# Nanobody designs against CutA

The target is the divalent-cation tolerance protein CutA from a Thorarchaeota archaeon.

Target sequence: MKEYIIAITTCPEAESYKLAQILVDTKVCACVNIIPSVKSVYNWKGDIITDSEAILFIKTEARFEEMLKSVITKNHSYELPEFIVLKIESGSKDYLEWISANLLMPSS

Starting nanobody (VHH), numbered sequentially along the chain: QVQLVESGGGLVQPGRSLRLSCAASGYIDDLNVMAWYRQAPGKQRELVASITSGGPTLYADSVKGRFTISRDNGKNTVYLQMNSLKPEDTAVYYCNVVTLKYWGQGTQVTVSS

Modelled complex:
């Protein structure tokens, strides 16, 4: 049974379209949603830091997780990019089949 | 434009091994993922193995544990080591990149007594 996931990474907004294009072109994922103007708040060396970024929501099958992570790492400007995976519990049949049809496997 | 040339096929007995090579030529700067496919007579072309430039791989269930894809980035060459070959592995084997629209001639692998 196919398992579908959303992978999440963040990047500078100016780099988001290029990274999304690379990911889709390699067919390690079917779709990337770009969420711009995201405020990131975190603790770093005792200070609260606020940054602006974009979030990429990346839709693929679970079996592509490691390949997807590798392509992101190669093409990401951060040396240690965020990479978090969520399981897709359910979705419309036609949409999930579309995801599968746009990955390396099946070929056509 | 990247051109891919497959080699290393042949006729072998069941249980034996072959190593396929895929030499890339032309413009290669964007090769993030390379893959091996195969097509048996009367069947659809299927993915066998894929590899990223960073190392992670994906295998079809039918070959997992028997086949190993590897990549020599310095030579722009991808290999498929095929061990414990079975008659059902008989096919024309092709290498490809995701964005490449054209297929080469492939290399024939025949596993027969």
């Amino acid at each position: 049974m196919k398992e579908y996931i959303i992978a999440i990474t963040t990047c500078p907004e100016a780099e988001s379209y290029k990274l999304a294009q690379i990911l889709v072109d390699t067919k390690v994922c079917a779709c990337v949603n770009i969420i711009p103007s995201v405020k990131s708040v975190y603790n770093w060396k005792g200070d609260i830091i606020t940054d602006s970024e974009a979030i990429l929501f990346i839709k693929t099958e679970a079996r592509f997780e490691e390949m997807l992570k590798s392509v992101i790492t190669k093409n990401h400007s951060y040396e240690l990019p965020e990479f978090i995976v969520l399981k897709i519990e359910s979705g419309s049949k036609d949409y999930l089949e579309w995801i599968s049809a746009n990955l390396l496997m099946p070929s056509s | 434009q990247v051109q891919l040339v497959e080699s290393g096929g042949g006729l072998v007995q069941p249980g034996r091994s072959l190593r396929l090579s895929c030499a890339a030529s032309g413009y290669i700067d964007d090769l993030n993922v390379m893959a091996w496919y195969r097509q048996a007579p009367g069947k659809q072309r299927e993915l066998v193995a894929s590899i990223t430039s960073g190392g992670p791989t994906l295998y079809a269930d039918s070959v997992k544990g028997r086949f190993t894809i590897s990549r020599d980035n310095g030579k722009n060459t991808v290999y498929l080591q095929m061990n414990s070959l079975k008659p059902e592995d008989t096919a024309v084997y092709y290498c490809n990149v995701v964005t490449l629209k054209y297929w080469g001639q492939g290399t024939q692998v025949t596993v027969s007594s």

All structures and binding changes described here come from a computational model, and none is measured.

## Design 1: N32R, L58V, V98I

The predicted outcome of N32R, L58V and V98I for engagement of the target is a large loss. In the starting binder, N32 of CDR1 meets target T26 and V71 and hydrogen-bonds to target N75. L58 of CDR2 lies against target R63, F64 and M67, and V98 of CDR3 against target T26, K27 and L104. The variant cannot be placed reliably, so its contacts are unknown and no single substitution can be blamed. The starting sequence is kept.

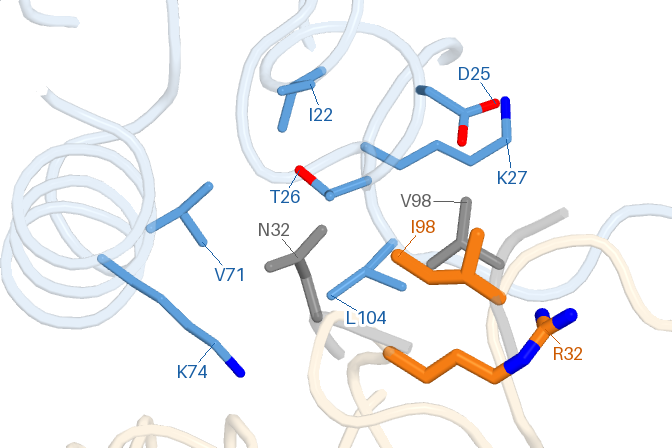
V98I and N32R near target T26, K27, V71 and L104, with old side chains in gray, new ones in orange and target residues in blue. Dashes in these pictures mark polar contacts in a single prediction; only those that persist from model to model count as bonds in the text.

## Design 2: T52I, S53H, G54A

All told, the T52I, S53H, G54A variant is predicted to bind much more weakly. Before these CDR2 substitutions, binder T52 contacts target M67 and hydrogen-bonds to target S70, while binder S53 hydrogen-bonds to target K74. G54 only grazes target S70. Removing both hydroxyls while adding bulk may disrupt this fit, but the model finds no dependable binding position to show it.

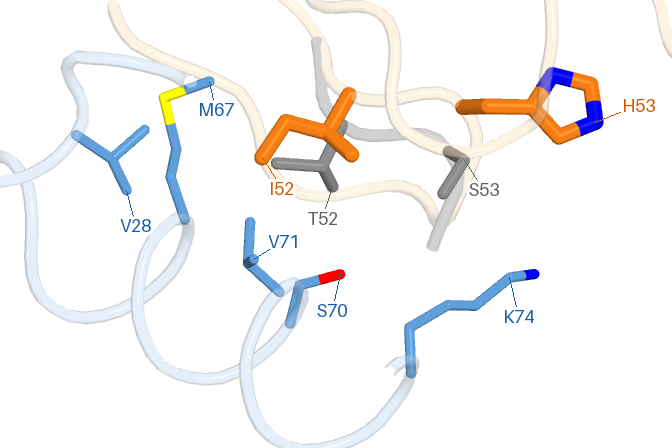
T52I and S53H beside target M67, S70, V71 and K74.

## Design 3: S50R

Against the best design so far, S50R is predicted to leave a much poorer binder. The small CDR2 serine just reaches target M67 and L104, and the variant's placement is uncertain. A long, charged arginine probably cannot be accommodated between the binder and these nonpolar side chains.

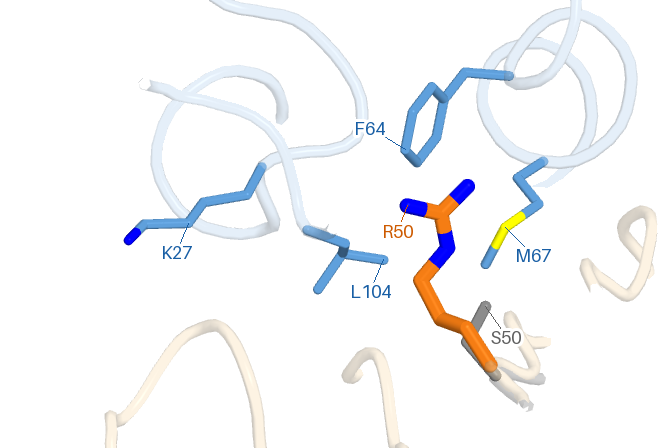
S50R laid onto the earlier design's pose, with target K27, F64, M67 and L104.

## Design 4: S50D, S53F, G55L

S50D, S53F and G55L together are predicted to bind far more weakly than the best design so far. They put a charge near target M67 and L104, remove the hydroxyl that bonds to target K74, and add a side chain where glycine skims target S70. Any of these could be costly, and no reliable complex emerges to distinguish them.

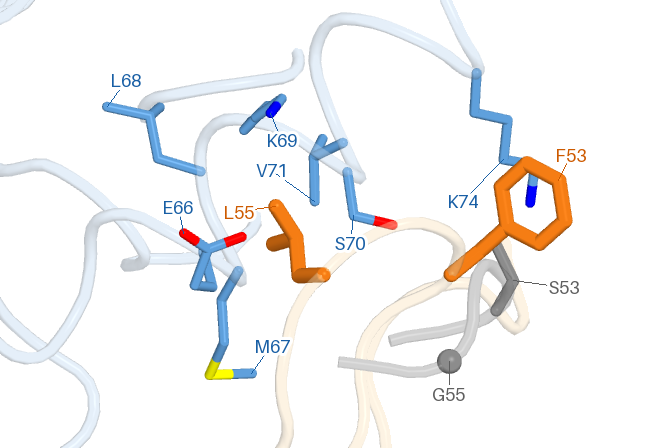
G55L and S53F laid onto the earlier design's pose, near target E66, S70 and K74.

## Design 5: P56A

The predicted outcome of P56A is an improvement in engagement. The CDR2 proline rests against target E66, M67 and S70, whereas alanine retains only M67. Binder T52 gains contact with target V71, and binder S53 draws away from target K74. Removing the rigid ring may let the loop settle better against this helix, even though position 56 itself touches less. P56A is carried forward.

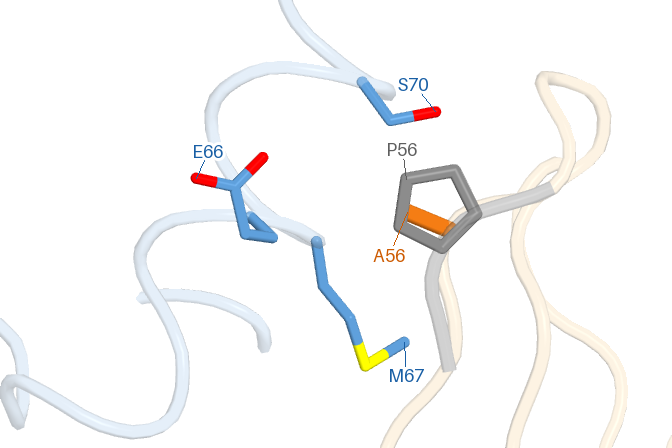
P56A beside target E66, M67 and S70.

## Design 6: N32I, T57S, T99N

Overall, the N32I, T57S, T99N variant is expected to bind more strongly. Binder N32 touches target T26 and hydrogen-bonds to target N75; isoleucine gives up that bond but fits against target I22, T26 and V71. Position 57 in CDR2 stays at the fringe of target M67, and position 99 in CDR3 stays against target D25 and T26. Covering a largely nonpolar patch is a plausible source of the gain, although the substitutions are not separated here. All three are carried forward.

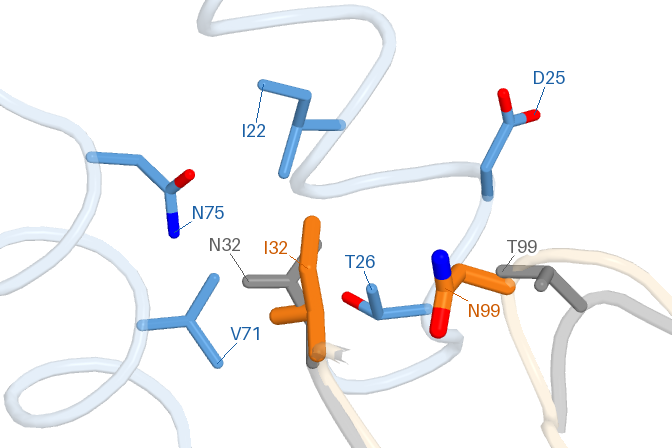
N32I and T99N with target I22, D25, T26, V71 and N75.

## Design 7: G54N

Relative to the best design so far, G54N is predicted to make a much poorer binder. Glycine has only slight contact with target S70. Asparagine forms a hydrogen bond to that residue's backbone, but binder T52 loses contact with target V71. The loop may need the small size or backbone freedom of glycine more than it needs another polar bond.

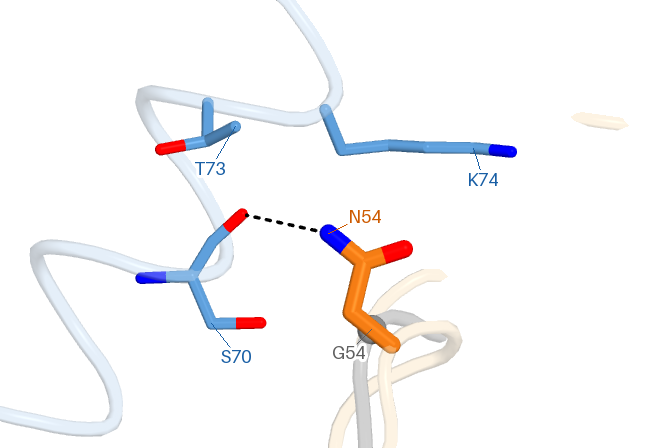
G54N near target S70, T73 and K74.

## Design 8: S53D

S53D versus the best design so far: stronger predicted binding. At this stage the CDR2 serine scarcely reaches target K74. Aspartate lies against that lysine and hydrogen-bonds to target N75, the residue that binder N32 formerly engaged. A carboxylate likely suits this spot because it can accept a bond from the amide while sitting near a positive charge. S53D is carried forward.

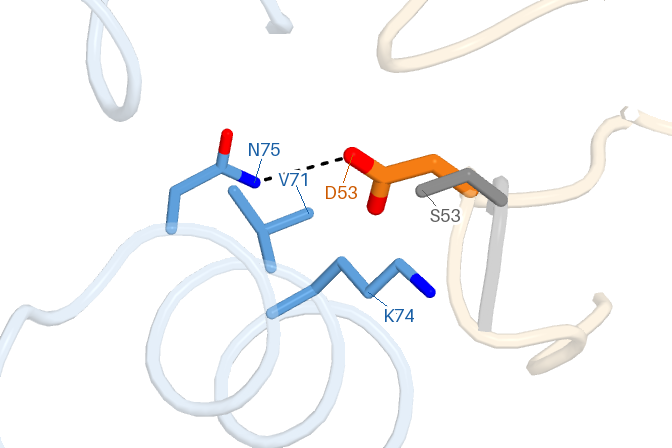
S53D with target V71, K74 and N75.

## Design 9: S57N

The computed outcome of S57N for engagement is essentially no change. Serine and asparagine both make only marginal contact with target M67, and the amide finds no partner on the target. S57 is kept.

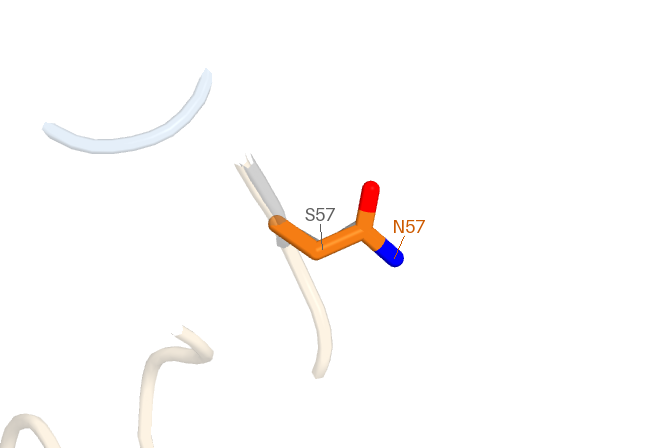
S57N, with no target residue close enough to be drawn.

## Design 10: D30G

All told, the D30G variant is predicted to bind more weakly. Neither residue at this CDR1 position makes steady contact with the target. Elsewhere, binder N99 trades its packing against target D25 and T26 for a hydrogen bond to the D25 backbone. The effect appears indirect, perhaps through a more flexible CDR1, but the contacts do not establish the cause.

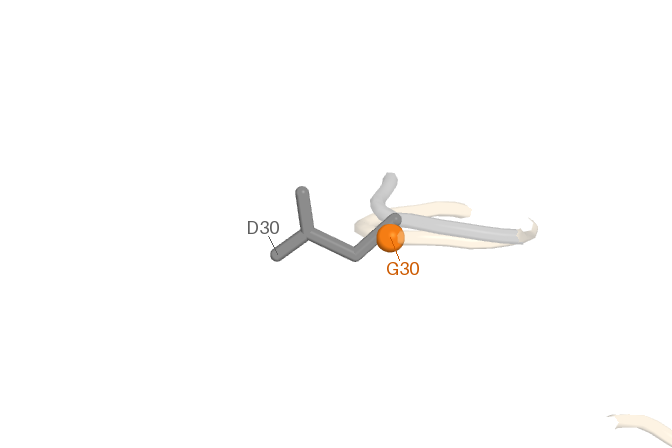
D30G, with no target residue near enough to be shown.

## Design 11: V33I, G55D, A56G

Compared with the best design so far, V33I, G55D and A56G are expected to leave a much poorer binder. In CDR1, V33 touches target T26, and isoleucine extends to target M67. Position 55 previously brushes target S70 and position 56 rests on target M67; both now make backbone hydrogen bonds to target S70. Binder S57 gains bonds to target E66, and binder L58 reaches target R63.

In exchange, binder I32 leaves target I22, framework residue L47 leaves target L104, and binder D53 loses its bond to target N75. The binder seems to shift toward target E66 at the expense of more valuable contacts, though which substitution drives this is unresolved.

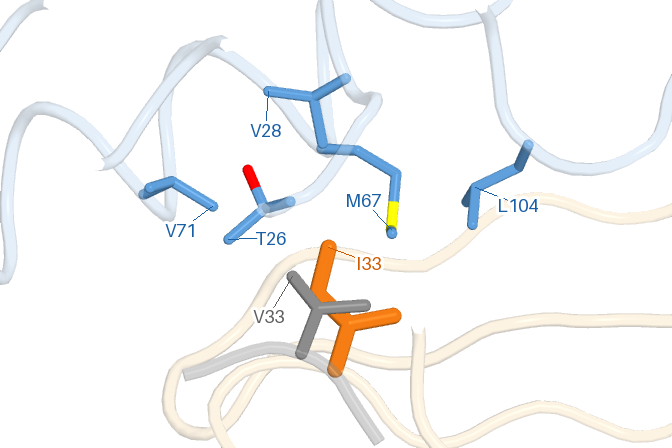
V33I among target T26, V28, M67, V71 and L104.

## Design 12: Y59W

Y59W and the best design so far are about equivalent in predicted binding. The CDR2 tyrosine only skirts target M105, and tryptophan makes no steady target contact. This position probably lies too far out for a larger ring to help, and Y59 is kept.

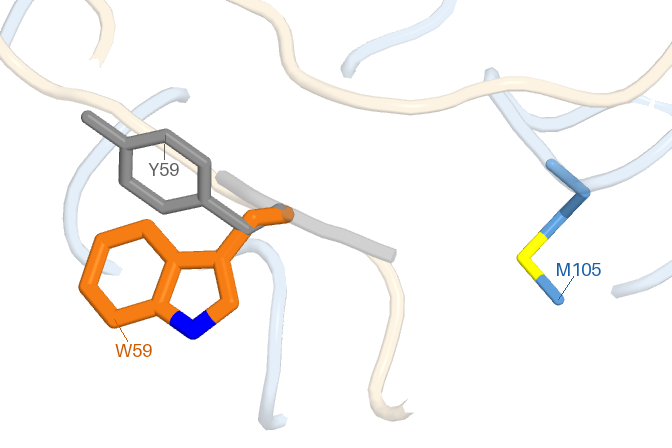
Y59W near target M105.

## Design 13: A56P

The modelled outcome of A56P for engagement is a large loss. Restoring proline adds target E66 and S70 to the M67 contact made by alanine, while binder D53 loses its hydrogen bond to target N75. As in design 5, the residue with broader contact is the less favored one. The ring may hold CDR2 in a position that serves its neighbors poorly.

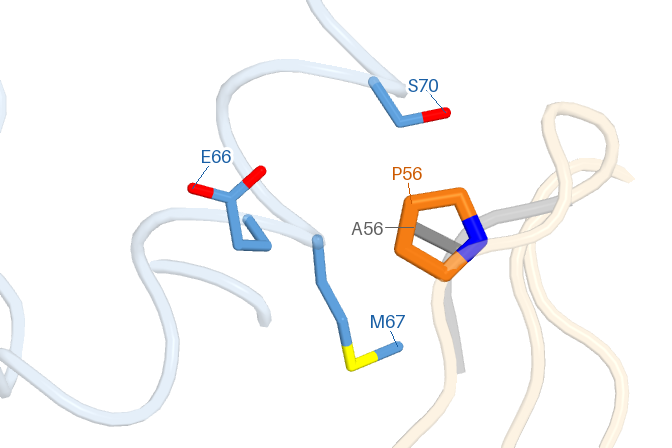
A56P against target E66, M67 and S70.

## Design 14: S57T

On the whole, the S57T variant is predicted to bind no differently. Threonine, like serine, remains at the edge of target M67. This reversal suggests that T57S contributes little to the gain in design 6, leaving N32I, T99N or both as the likely source. S57 stays.

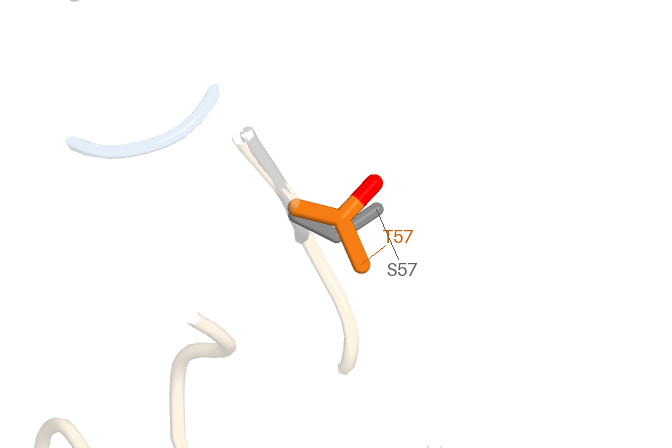
S57T, with no target residue within drawing range.

## Design 15: V98R

Against the best design so far, V98R is predicted to give a much poorer binder. The CDR3 valine nestles against target T26, K27 and L104, whereas arginine loses these contacts and only brushes target D25. Binder N99 picks up target K27, but the bond from binder D53 to target N75 disappears. The site appears to suit a compact nonpolar group, and arginine may also be repelled by the target lysine.

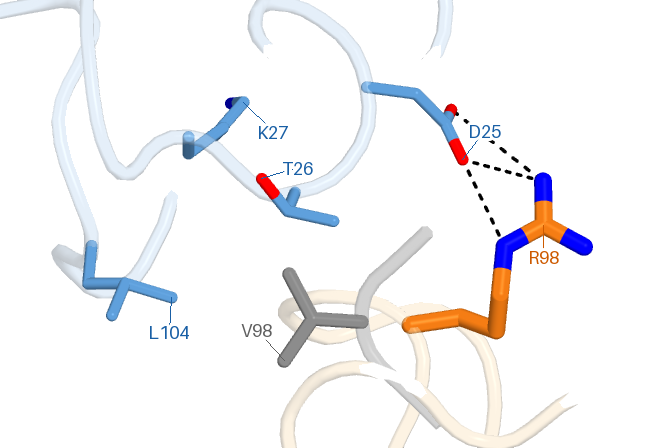
V98R with target D25, T26, K27 and L104.

## Design 16: L58I

L58I versus the best design so far: about equal in predicted binding. Leucine lies against target F64 and M67, and isoleucine keeps both while also reaching target R63 and M105. The wider contact brings no clear benefit, perhaps because either isomer covers the nonpolar part that matters. L58 is retained.

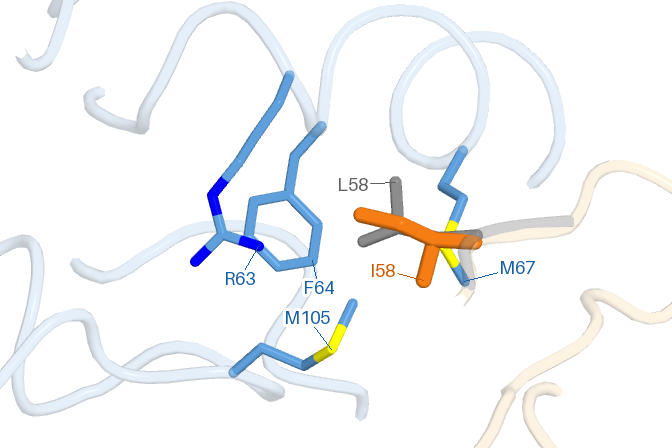
L58I with target R63, F64, M67 and M105.

## Design 17: I32T

The predicted outcome of I32T for engagement is a loss. Threonine keeps the contacts with target T26 and V71 but no longer reaches target I22. Binder D53 also loses its bond to target N75, and binder N99 its contact with target T26. This isolated change suggests that the length and nonpolar character of isoleucine help seat the binder.

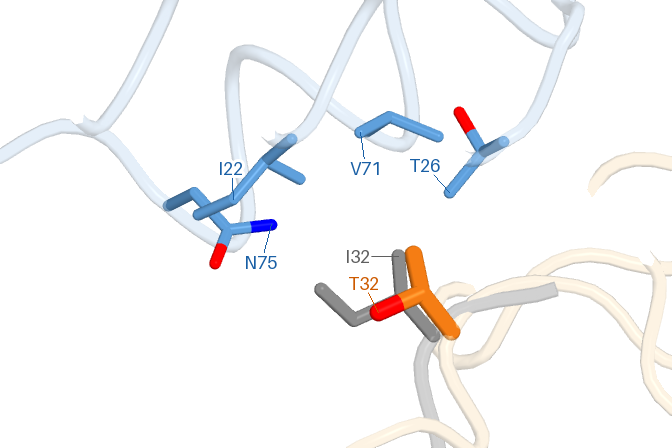
I32T near target I22, T26, V71 and N75.

## Design 18: S57F

All told, the S57F variant is expected to bind about as well as the best design so far. Even phenylalanine, like the serine it replaces, only grazes target M67. The side chain probably points away from the interface, consistent with the similar results for asparagine and threonine. S57 is kept.

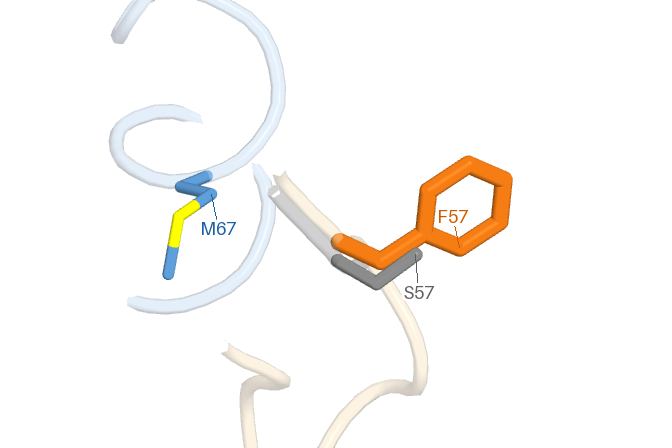
S57F near target M67.

## The final design and what the target favors

The best design overall is design 8, which carries N32I, S53D, P56A, T57S and T99N. It is predicted to bind far more strongly than the starting nanobody, with a confidently modelled interface.

Final sequence: QVQLVESGGGLVQPGRSLRLSCAASGYIDDLIVMAWYRQAPGKQRELVASITDGGASLYADSVKGRFTISRDNGKNTVYLQMNSLKPEDTAVYYCNVVNLKYWGQGTQVTVSS

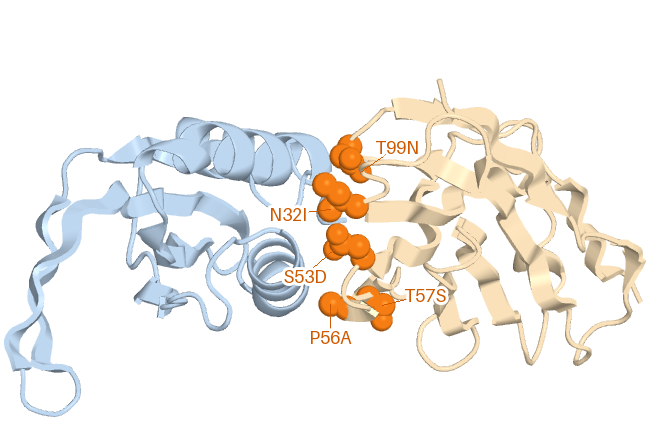
The final complex, with the target in pale blue, the binder in pale orange and side chains that differ from the start as orange spheres.

The predictions favor aliphatic side chains over the target's nonpolar patches: isoleucine at binder position 32 for target I22, T26 and V71, valine at 98 for target T26, K27 and L104, and leucine or isoleucine at 58 for target F64 and M67. Binder V33 against target T26, L47 against target L104 and M105, and N99 against target D25 and T26 complete this surface, although none is tested alone.

In CDR2, the predictions favor aspartate at 53, beside target K74 and bonded to target N75, with glycine at 54 and alanine at 56. These accompany binder T52, which contacts target M67 and V71 and hydrogen-bonds to target S70. Position 57 tolerates varied side chains, and 59 accepts tyrosine or tryptophan.

The predictions disfavor arginine at binder positions 50 and 98, proline at 56, asparagine at 54, threonine at 32 and glycine at 30. Additional contacts bring no predicted gain when they come at the cost of the existing packing or of the bond between binder D53 and target N75.